Mutating a minibinder against a scytonemin biosynthesis protein

The target was a scytonemin biosynthesis protein from Cyanophyceae: MFTRSFSGSAMKYLTQFGLPLLSTLGVATFSMAANAALLVGNTSGNNIVIFDEITGDFRGELIPDNGLLDSPNTFVYGPDGNLYISSGTTPENSAILRFTPEGEFIDVFASGNGLFRPYGVAFGPDGNLYVSSFLSDEILRYNGTTGKFIDVFAQR

The starting design was a 79-residue minibinder: MSIIPVEFPNLKEEQVKEIKEQLNEFKEQGLIKSYEAERTEEGLAIYIVIPPNKPSLYTISVPDPDEDNPFISFSILRR

A model of the two together, with the target as the first chain:
Amino acid sequence: MFTRSFSGSAMKYLTQFGLPLLSTLGVATFSMAANAALLVGNTSGNNIVIFDEITGDFRGELIPDNGLLDSPNTFVYGPDGNLYISSGTTPENSAILRFTPEGEFIDVFASGNGLFRPYGVAFGPDGNLYVSSFLSDEILRYNGTTGKFIDVFAQR
Amino acid sequence: MSIIPVEFPNLKEEQVKEIKEQLNEFKEQGLIKSYEAERTEEGLAIYIVIPPNKPSLYTISVPDPDEDNPFISFSILRR
């Protein structure tokens, strides 16, 4: 079973199967829950896509390539249930971006203070955000609630 | 058990070798059950079988020393 490339537009997949369902006894709506889903991102796609965890079927884009993401790498859920994504290739656009679990952009959660090409992102047991800054060879620490820079946690 | 297609256009042979080495290490560690990698007209297609009850985040990275962006990578986050 060959799967379609997720680097392609979701429009190509939707046109094959896009018939609405209507009911004569009332309004029938299709609702797709993503409870059993895998999120996939890569640096070349500038997007985050969804696959069904059980079947492997493509489910669409959580975050399309719309200019918000630049070479995203890791992404994790925070304590607030939001999605935190490492993004950026320059000192100016390097950031941890915050999105709702449905993929809606909230804000630039953390940036600056020497962050350059973020790679790994994690919330520590202290509730702070730890970010590996690949091109500065540092691990930066930000307040996990406010996103404010705390210090350089580790460096080479 | 999940089969996850990941595609990368325009990879060099050394990058493909590095990806396969990392996937083999993951398989030896039991982090993935298996994988298949296939060259297509669109690039390298990788199909990864992830066992249940394993880590929620997988990341594979390869260096790209000829670019201002020093690596390419992909990540899979279990929702």

All structures and binding outcomes described here came from a model, and none was measured.

1. The first variant of the binder was Phe71→Leu + Arg79→Met. Phe71, on strand 5, had nestled among target Thr43, Asn73, Arg117, Tyr119 and Phe134, while the terminal Arg79 had hydrogen-bonded to target Ala37, Tyr77 and Pro101. When assessed, the variant was predicted to underperform its parent, the starting design. It had no reliable modelled placement on the target. Losing either the aromatic ring or arginine's polar tip could have been responsible.

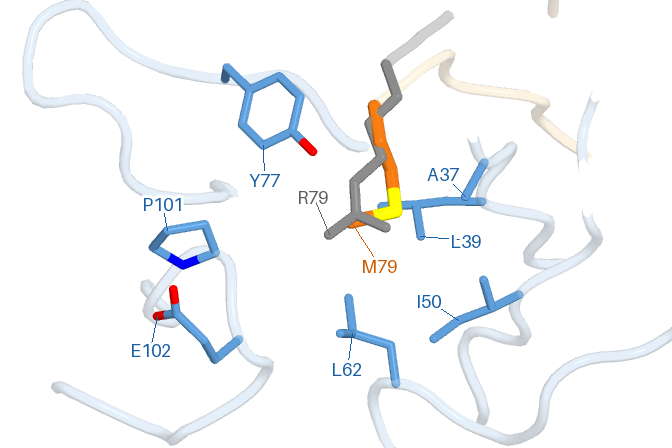
Arg79→Met, with the old side chain in gray, the new one in orange, and target residues including Ala37, Tyr77 and Pro101 in blue. Each close-up shows one of several predicted models, with close polar atoms joined by dashes; the description keeps to bonds found in a majority of the models.

2. Leu77→Glu changed a strand 5 residue that had paired backbones with target Leu39 and rested against target Leu39, Phe75, Val76 and Tyr77. As a result, predicted affinity decreased. No convincing complex emerged, plausibly because burying a charge in this hydrophobic patch is costly.

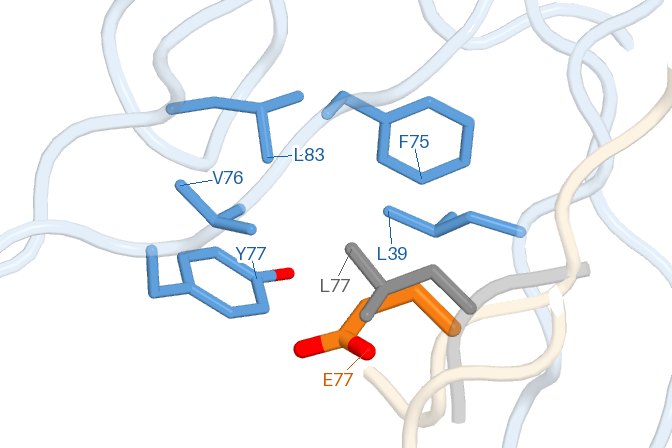
Leu77→Glu among target Leu39, Phe75, Val76 and Tyr77.

3. Ser73→Gln + Leu77→Val altered the same leucine and a serine that had hydrogen-bonded to target Thr43 and Asn73. Going by the model, the pair probably left the binder holding on less tightly. Its position was unresolved. Valine may have been too short for the patch, or glutamine too large for the serine's space.

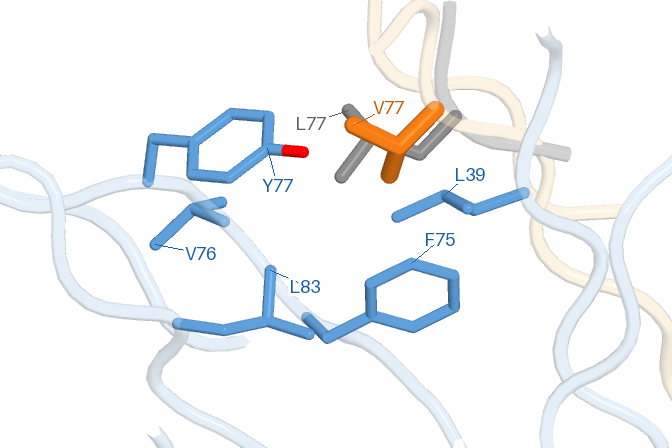
Leu77→Val with target Leu39, Phe75, Val76 and Tyr77.

4. Phe74→Leu + Ile76→Ala shrank two strand 5 side chains. The first had leaned on target Asn42, the second on target Leu38 and Val40. Together they seemed to diminish predicted affinity. The model settled on no clear arrangement, perhaps because one or both positions now covered too little surface.

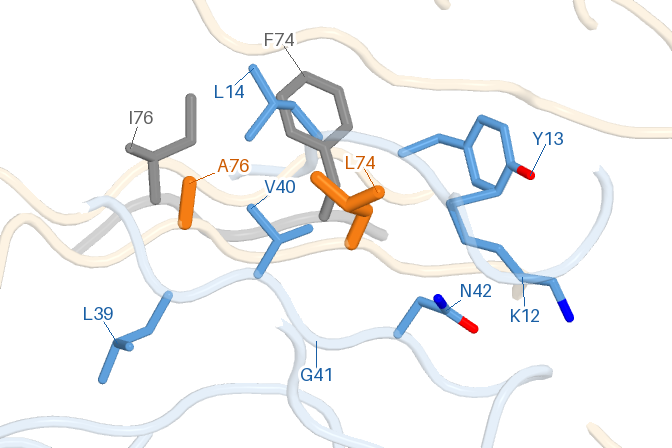
Phe74→Leu + Ile76→Ala near target Val40, Gly41 and Asn42.

5. Thr59→Ser + Ser73→Asn revisited the serine beside target Asn73 and trimmed a strand 4 threonine that had touched target Thr74 and Tyr119. Applied to the parent, they yielded a looser predicted binder. No dependable contacts could be read, so the missing methyl at 59 and the added bulk at 73 both remained possible causes.

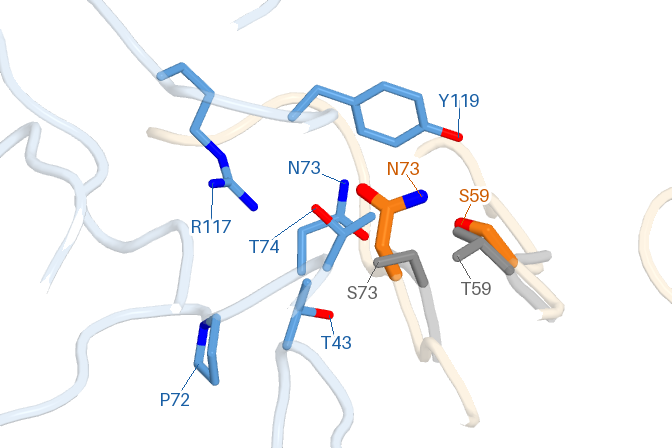
Thr59→Ser + Ser73→Asn overlaid on the parent's pose, with target Thr43, Asn73, Thr74 and Tyr119.

6. Pro70→Asp replaced a loop residue that had lain against target Arg117, Phe134 and Leu135. On assessment, the variant was predicted to outperform the parent, and it became the new parent. Asp70 formed a salt bridge with target Arg117. The binder shifted, bringing its Ile4 onto target Phe51 and breaking its Asn69 hydrogen bonds to target Ser71 and Arg117. Pairing opposite charges likely outweighed the lost contacts.

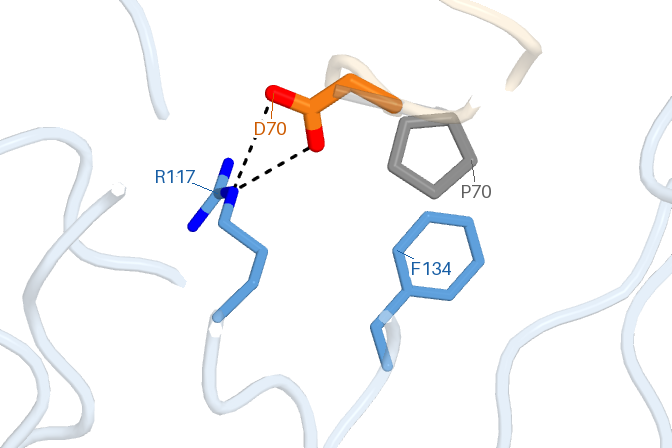
Pro70→Asp beside target Arg117 and Phe134, with the old binder overlaid on the new pose.

7. Asn69→Asp changed the neighboring loop residue, which by then only grazed target Phe134 and Leu135. As a result, computed affinity fell, and the binder could no longer be placed with confidence. Unlike Asp70, this acid may have faced hydrophobic groups without a positive partner, and the adjacent negative charges may have strained the loop.

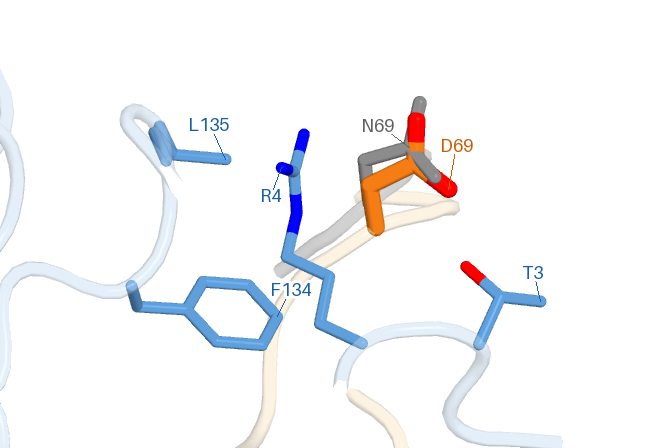
Asn69→Asp overlaid on the parent's pose, near target Phe134 and Leu135.

8. Glu7→Thr altered a strand 1 residue that had just brushed target Asn42. In the prediction, it probably left the binder less tightly bound. Thr7 made no consistent contact, the binder moved, and its Gln22 parted from target Leu25 and Gly26. The faint contact at position 7 did not explain this result.

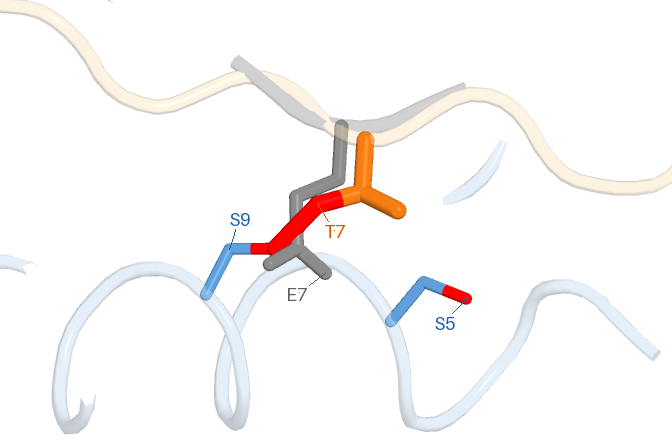
Glu7→Thr with target Ser5 and Ser9, the old binder overlaid on the new pose.

9. Ser2→Ala + Ser73→Gly removed two hydroxyls. Ser2, on strand 1, had hydrogen-bonded to the backbone of target Glu53, and Ser73 to target Thr43 and Asn73. The pair seemed to enhance predicted affinity and was carried forward. Both side-chain bonds disappeared, but backbone pairing with target Glu53 and Thr43 survived. Binder Ile50 reached target Leu38 and binder Thr59 bonded to target Thr74, while binder Ser61 left target Tyr119. Smaller residues may have let the strands settle better, though neither mutation was tested alone.

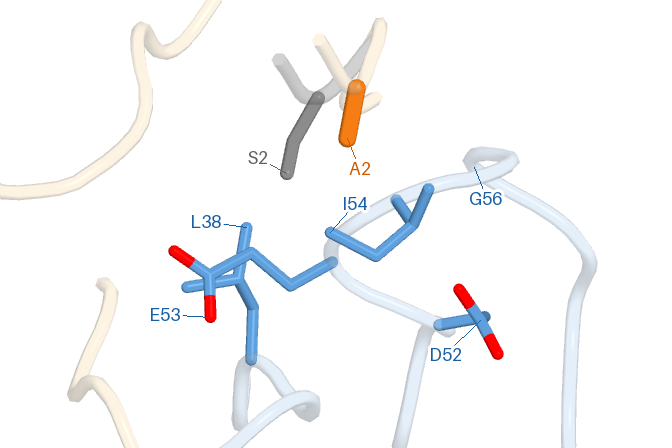
Ser2→Ala beside target Asp52, Glu53 and Ile54.

10. Pro5→Ile + Phe71→Pro changed a strand 1 proline resting on target Phe51 and the ring lodged among target Thr43, Asn73, Arg117, Tyr119 and Phe134. Applied together, they yielded a far looser binder in the model. Ile5 scarcely reached target Phe51, and Pro71 kept only target Tyr119 and Phe134, losing a backbone hydrogen bond to target Arg117. Proline's small size and lack of a backbone NH likely suited this strand poorly, but Ile5 may have contributed too.

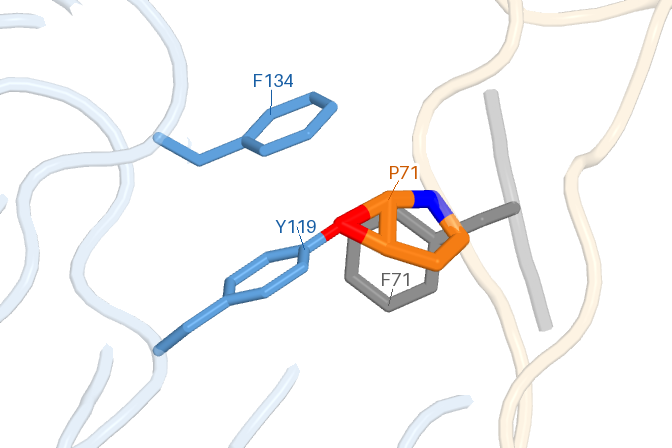
Phe71→Pro beside target Tyr119 and Phe134, with the old binder overlaid on the new pose.

11. Pro63→Leu + Asp70→Pro replaced a strand 4 proline touching target Leu22 and the aspartate paired with target Arg117. Once assessed, the variant was predicted to underperform the parent by a wide margin. Leu63 merely skimmed target Gly8, while Pro70 regained its original packing without the salt bridge. That fitted the value of the charge pair suggested by variant 6, although the two mutations' effects could not be separated.

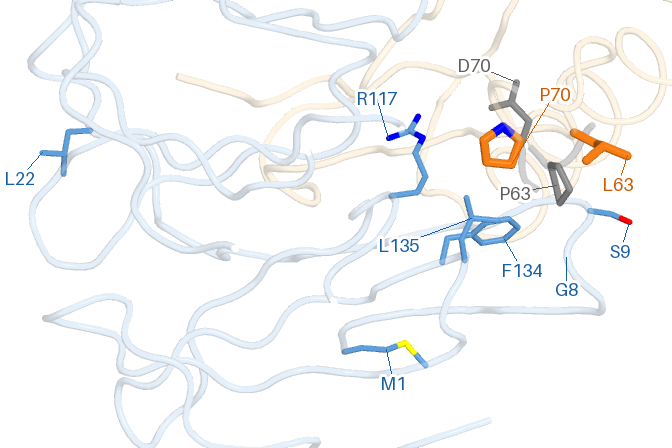
Pro63→Leu + Asp70→Pro with target Gly8, Leu22, Arg117, Phe134 and Leu135.

12. Pro65→Leu + Arg78→Lys changed a loop proline with no lasting target contact and a strand 5 arginine that had touched target Leu38 and formed a salt bridge with target Glu53. As a result, modelled affinity decreased. Leu65 found no regular partner, and Lys78 touched the same two residues but lost the bridge. Arginine's longer reach may have mattered, as may proline's stiffening of the loop.

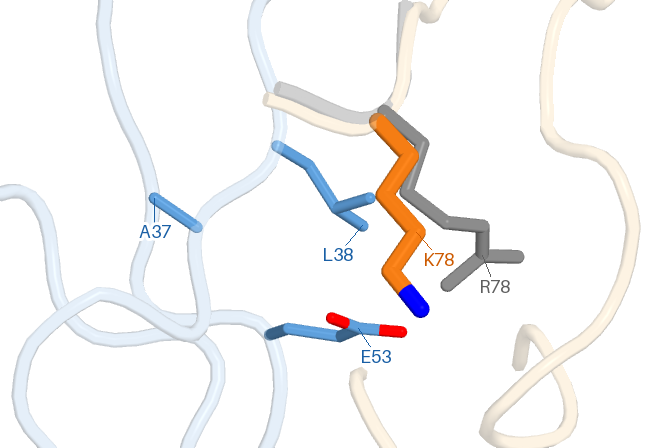
Arg78→Lys near target Leu38 and Glu53, with the old binder overlaid on the new pose.

13. Ile3→Tyr + Ser75→Gly involved strands 1 and 5. Ile3 had lightly touched target Gly56, while Ser75 had bonded to the backbones of target Gly41 and Asn73 and sat against target Phe75. By the model's estimate, the pair probably loosened binding. Tyr3 had no stable contact, and Gly75 kept only the pairing with target Gly41, suggesting that the serine side chain had been useful.

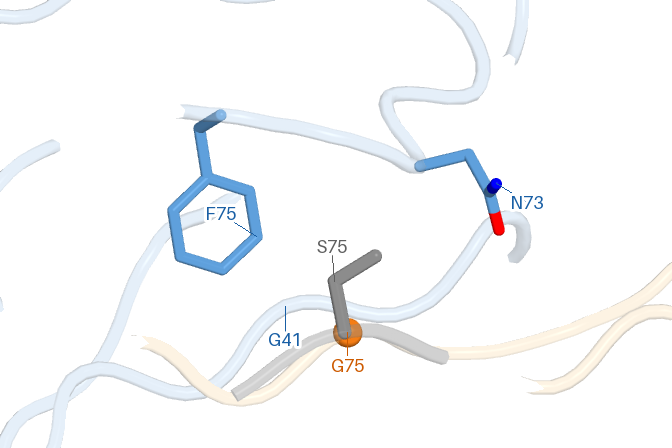
Ser75→Gly with target Gly41, Asn73 and Phe75, the old binder overlaid on the new pose.

14. Leu77→Ala shortened the side chain lying among target Leu39, Phe75, Val76 and Tyr77. It seemed to diminish predicted affinity sharply. Ala77 retained the backbone bond to target Leu39, but its packing was reduced to target Phe75, and the binder shifted. Taken with the glutamate and valine variants, this suggested that the patch needed both hydrophobicity and reach.

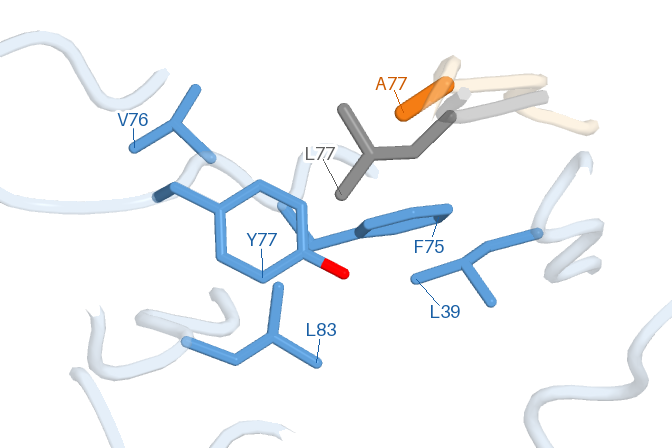
Leu77→Ala among target Leu39, Phe75, Val76 and Tyr77.

15. Ile3→Thr + Ser75→Thr returned to the isoleucine near target Gly56 and the serine contacting target Gly41, Asn73 and Phe75. Applied to the parent, they yielded a tighter predicted binder, and both were kept. Thr3 still only grazed its neighbor, and Thr75 preserved the serine's contacts. Unlike glycine, threonine retains a hydroxyl, and it adds a branch that favors strands. That may have helped at either position, since no new contact explained the gain.

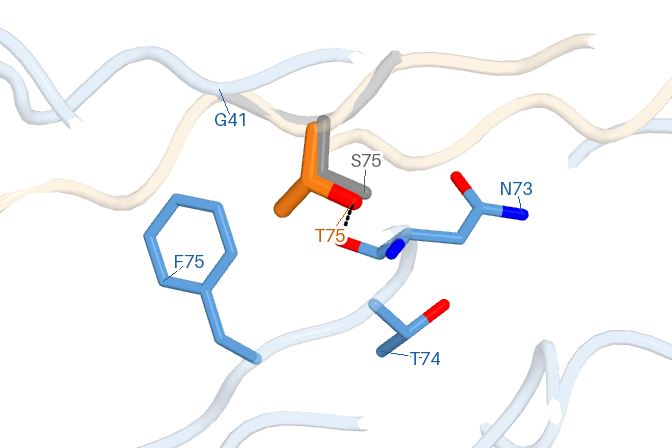
Ser75→Thr beside target Gly41, Asn73, Thr74 and Phe75.

16. Pro5→Glu replaced the proline lying on target Phe51. When assessed, this variant was predicted to underperform the parent. Glu5 hardly met the ring, and as the binder shifted, its Met1, Ile4 and Phe8 lost contacts with target Ile54, Leu38 and Asn42, respectively. Isoleucine had also fallen away from this ring, so proline's shape may have mattered beyond its nonpolar character.

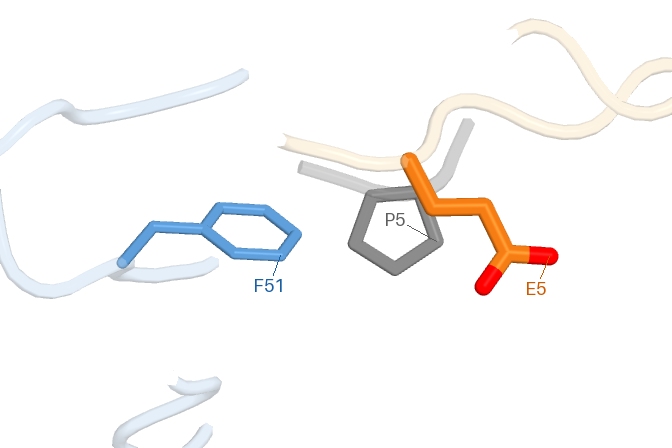
Pro5→Glu next to target Phe51.

17. Leu57→Lys + Gly73→Ser changed a strand 4 leucine touching target Val76 and the glycine paired with target Thr43. As a result, expected affinity decreased. Lys57 stayed against target Val76 and bonded to the backbone of target Val121, while Ser73 regained its bond to target Asn73. However, binder Thr59 and Ser61 lost their bonds to target Thr74 and Asn73. The two serines may have competed for one partner, or lysine's charge may have suited its site poorly.

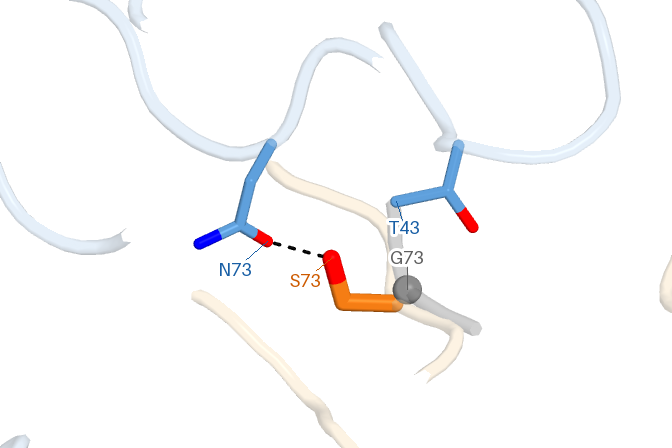
Gly73→Ser with target Thr43 and Asn73.

The best design was variant 15, carrying Ser2→Ala + Ile3→Thr + Pro70→Asp + Ser73→Gly + Ser75→Thr. It was predicted to bind far better than the starting design, and its interface was modelled with confidence.

Its sequence was: MATIPVEFPNLKEEQVKEIKEQLNEFKEQGLIKSYEAERTEEGLAIYIVIPPNKPSLYTISVPDPDEDNDFIGFTILRR

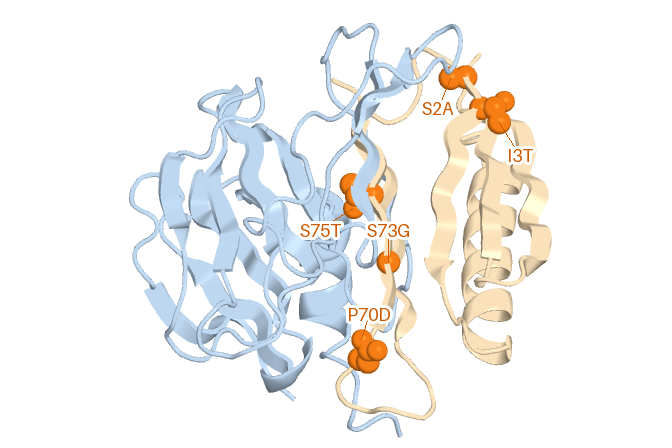
The final complex, with the target in pale blue, the binder in pale orange, and side chains that differ from the start as orange spheres.

The predictions favored a binder whose strand 5 and terminal residue paired backbones with target Ala37, Leu39, Gly41 and Thr43. Along that strand, the clearest need was a full-sized hydrophobic side chain, leucine, at 77. Single mutations also supported an acid at binder position 70 facing target Arg117, and proline at 5 against target Phe51.

Paired mutations gave less direct support for the binder's aromatic ring at 71, glycine at 73, bulky nonpolar residues at 74 and 76, a small hydroxyl-bearing residue at 75, and arginine at 78 opposite target Glu53. The predictions argued against acids at binder positions 5, 69 and 77, threonine in place of Glu7, and shrinking the hydrophobic side chains of strand 5, Leu77 above all.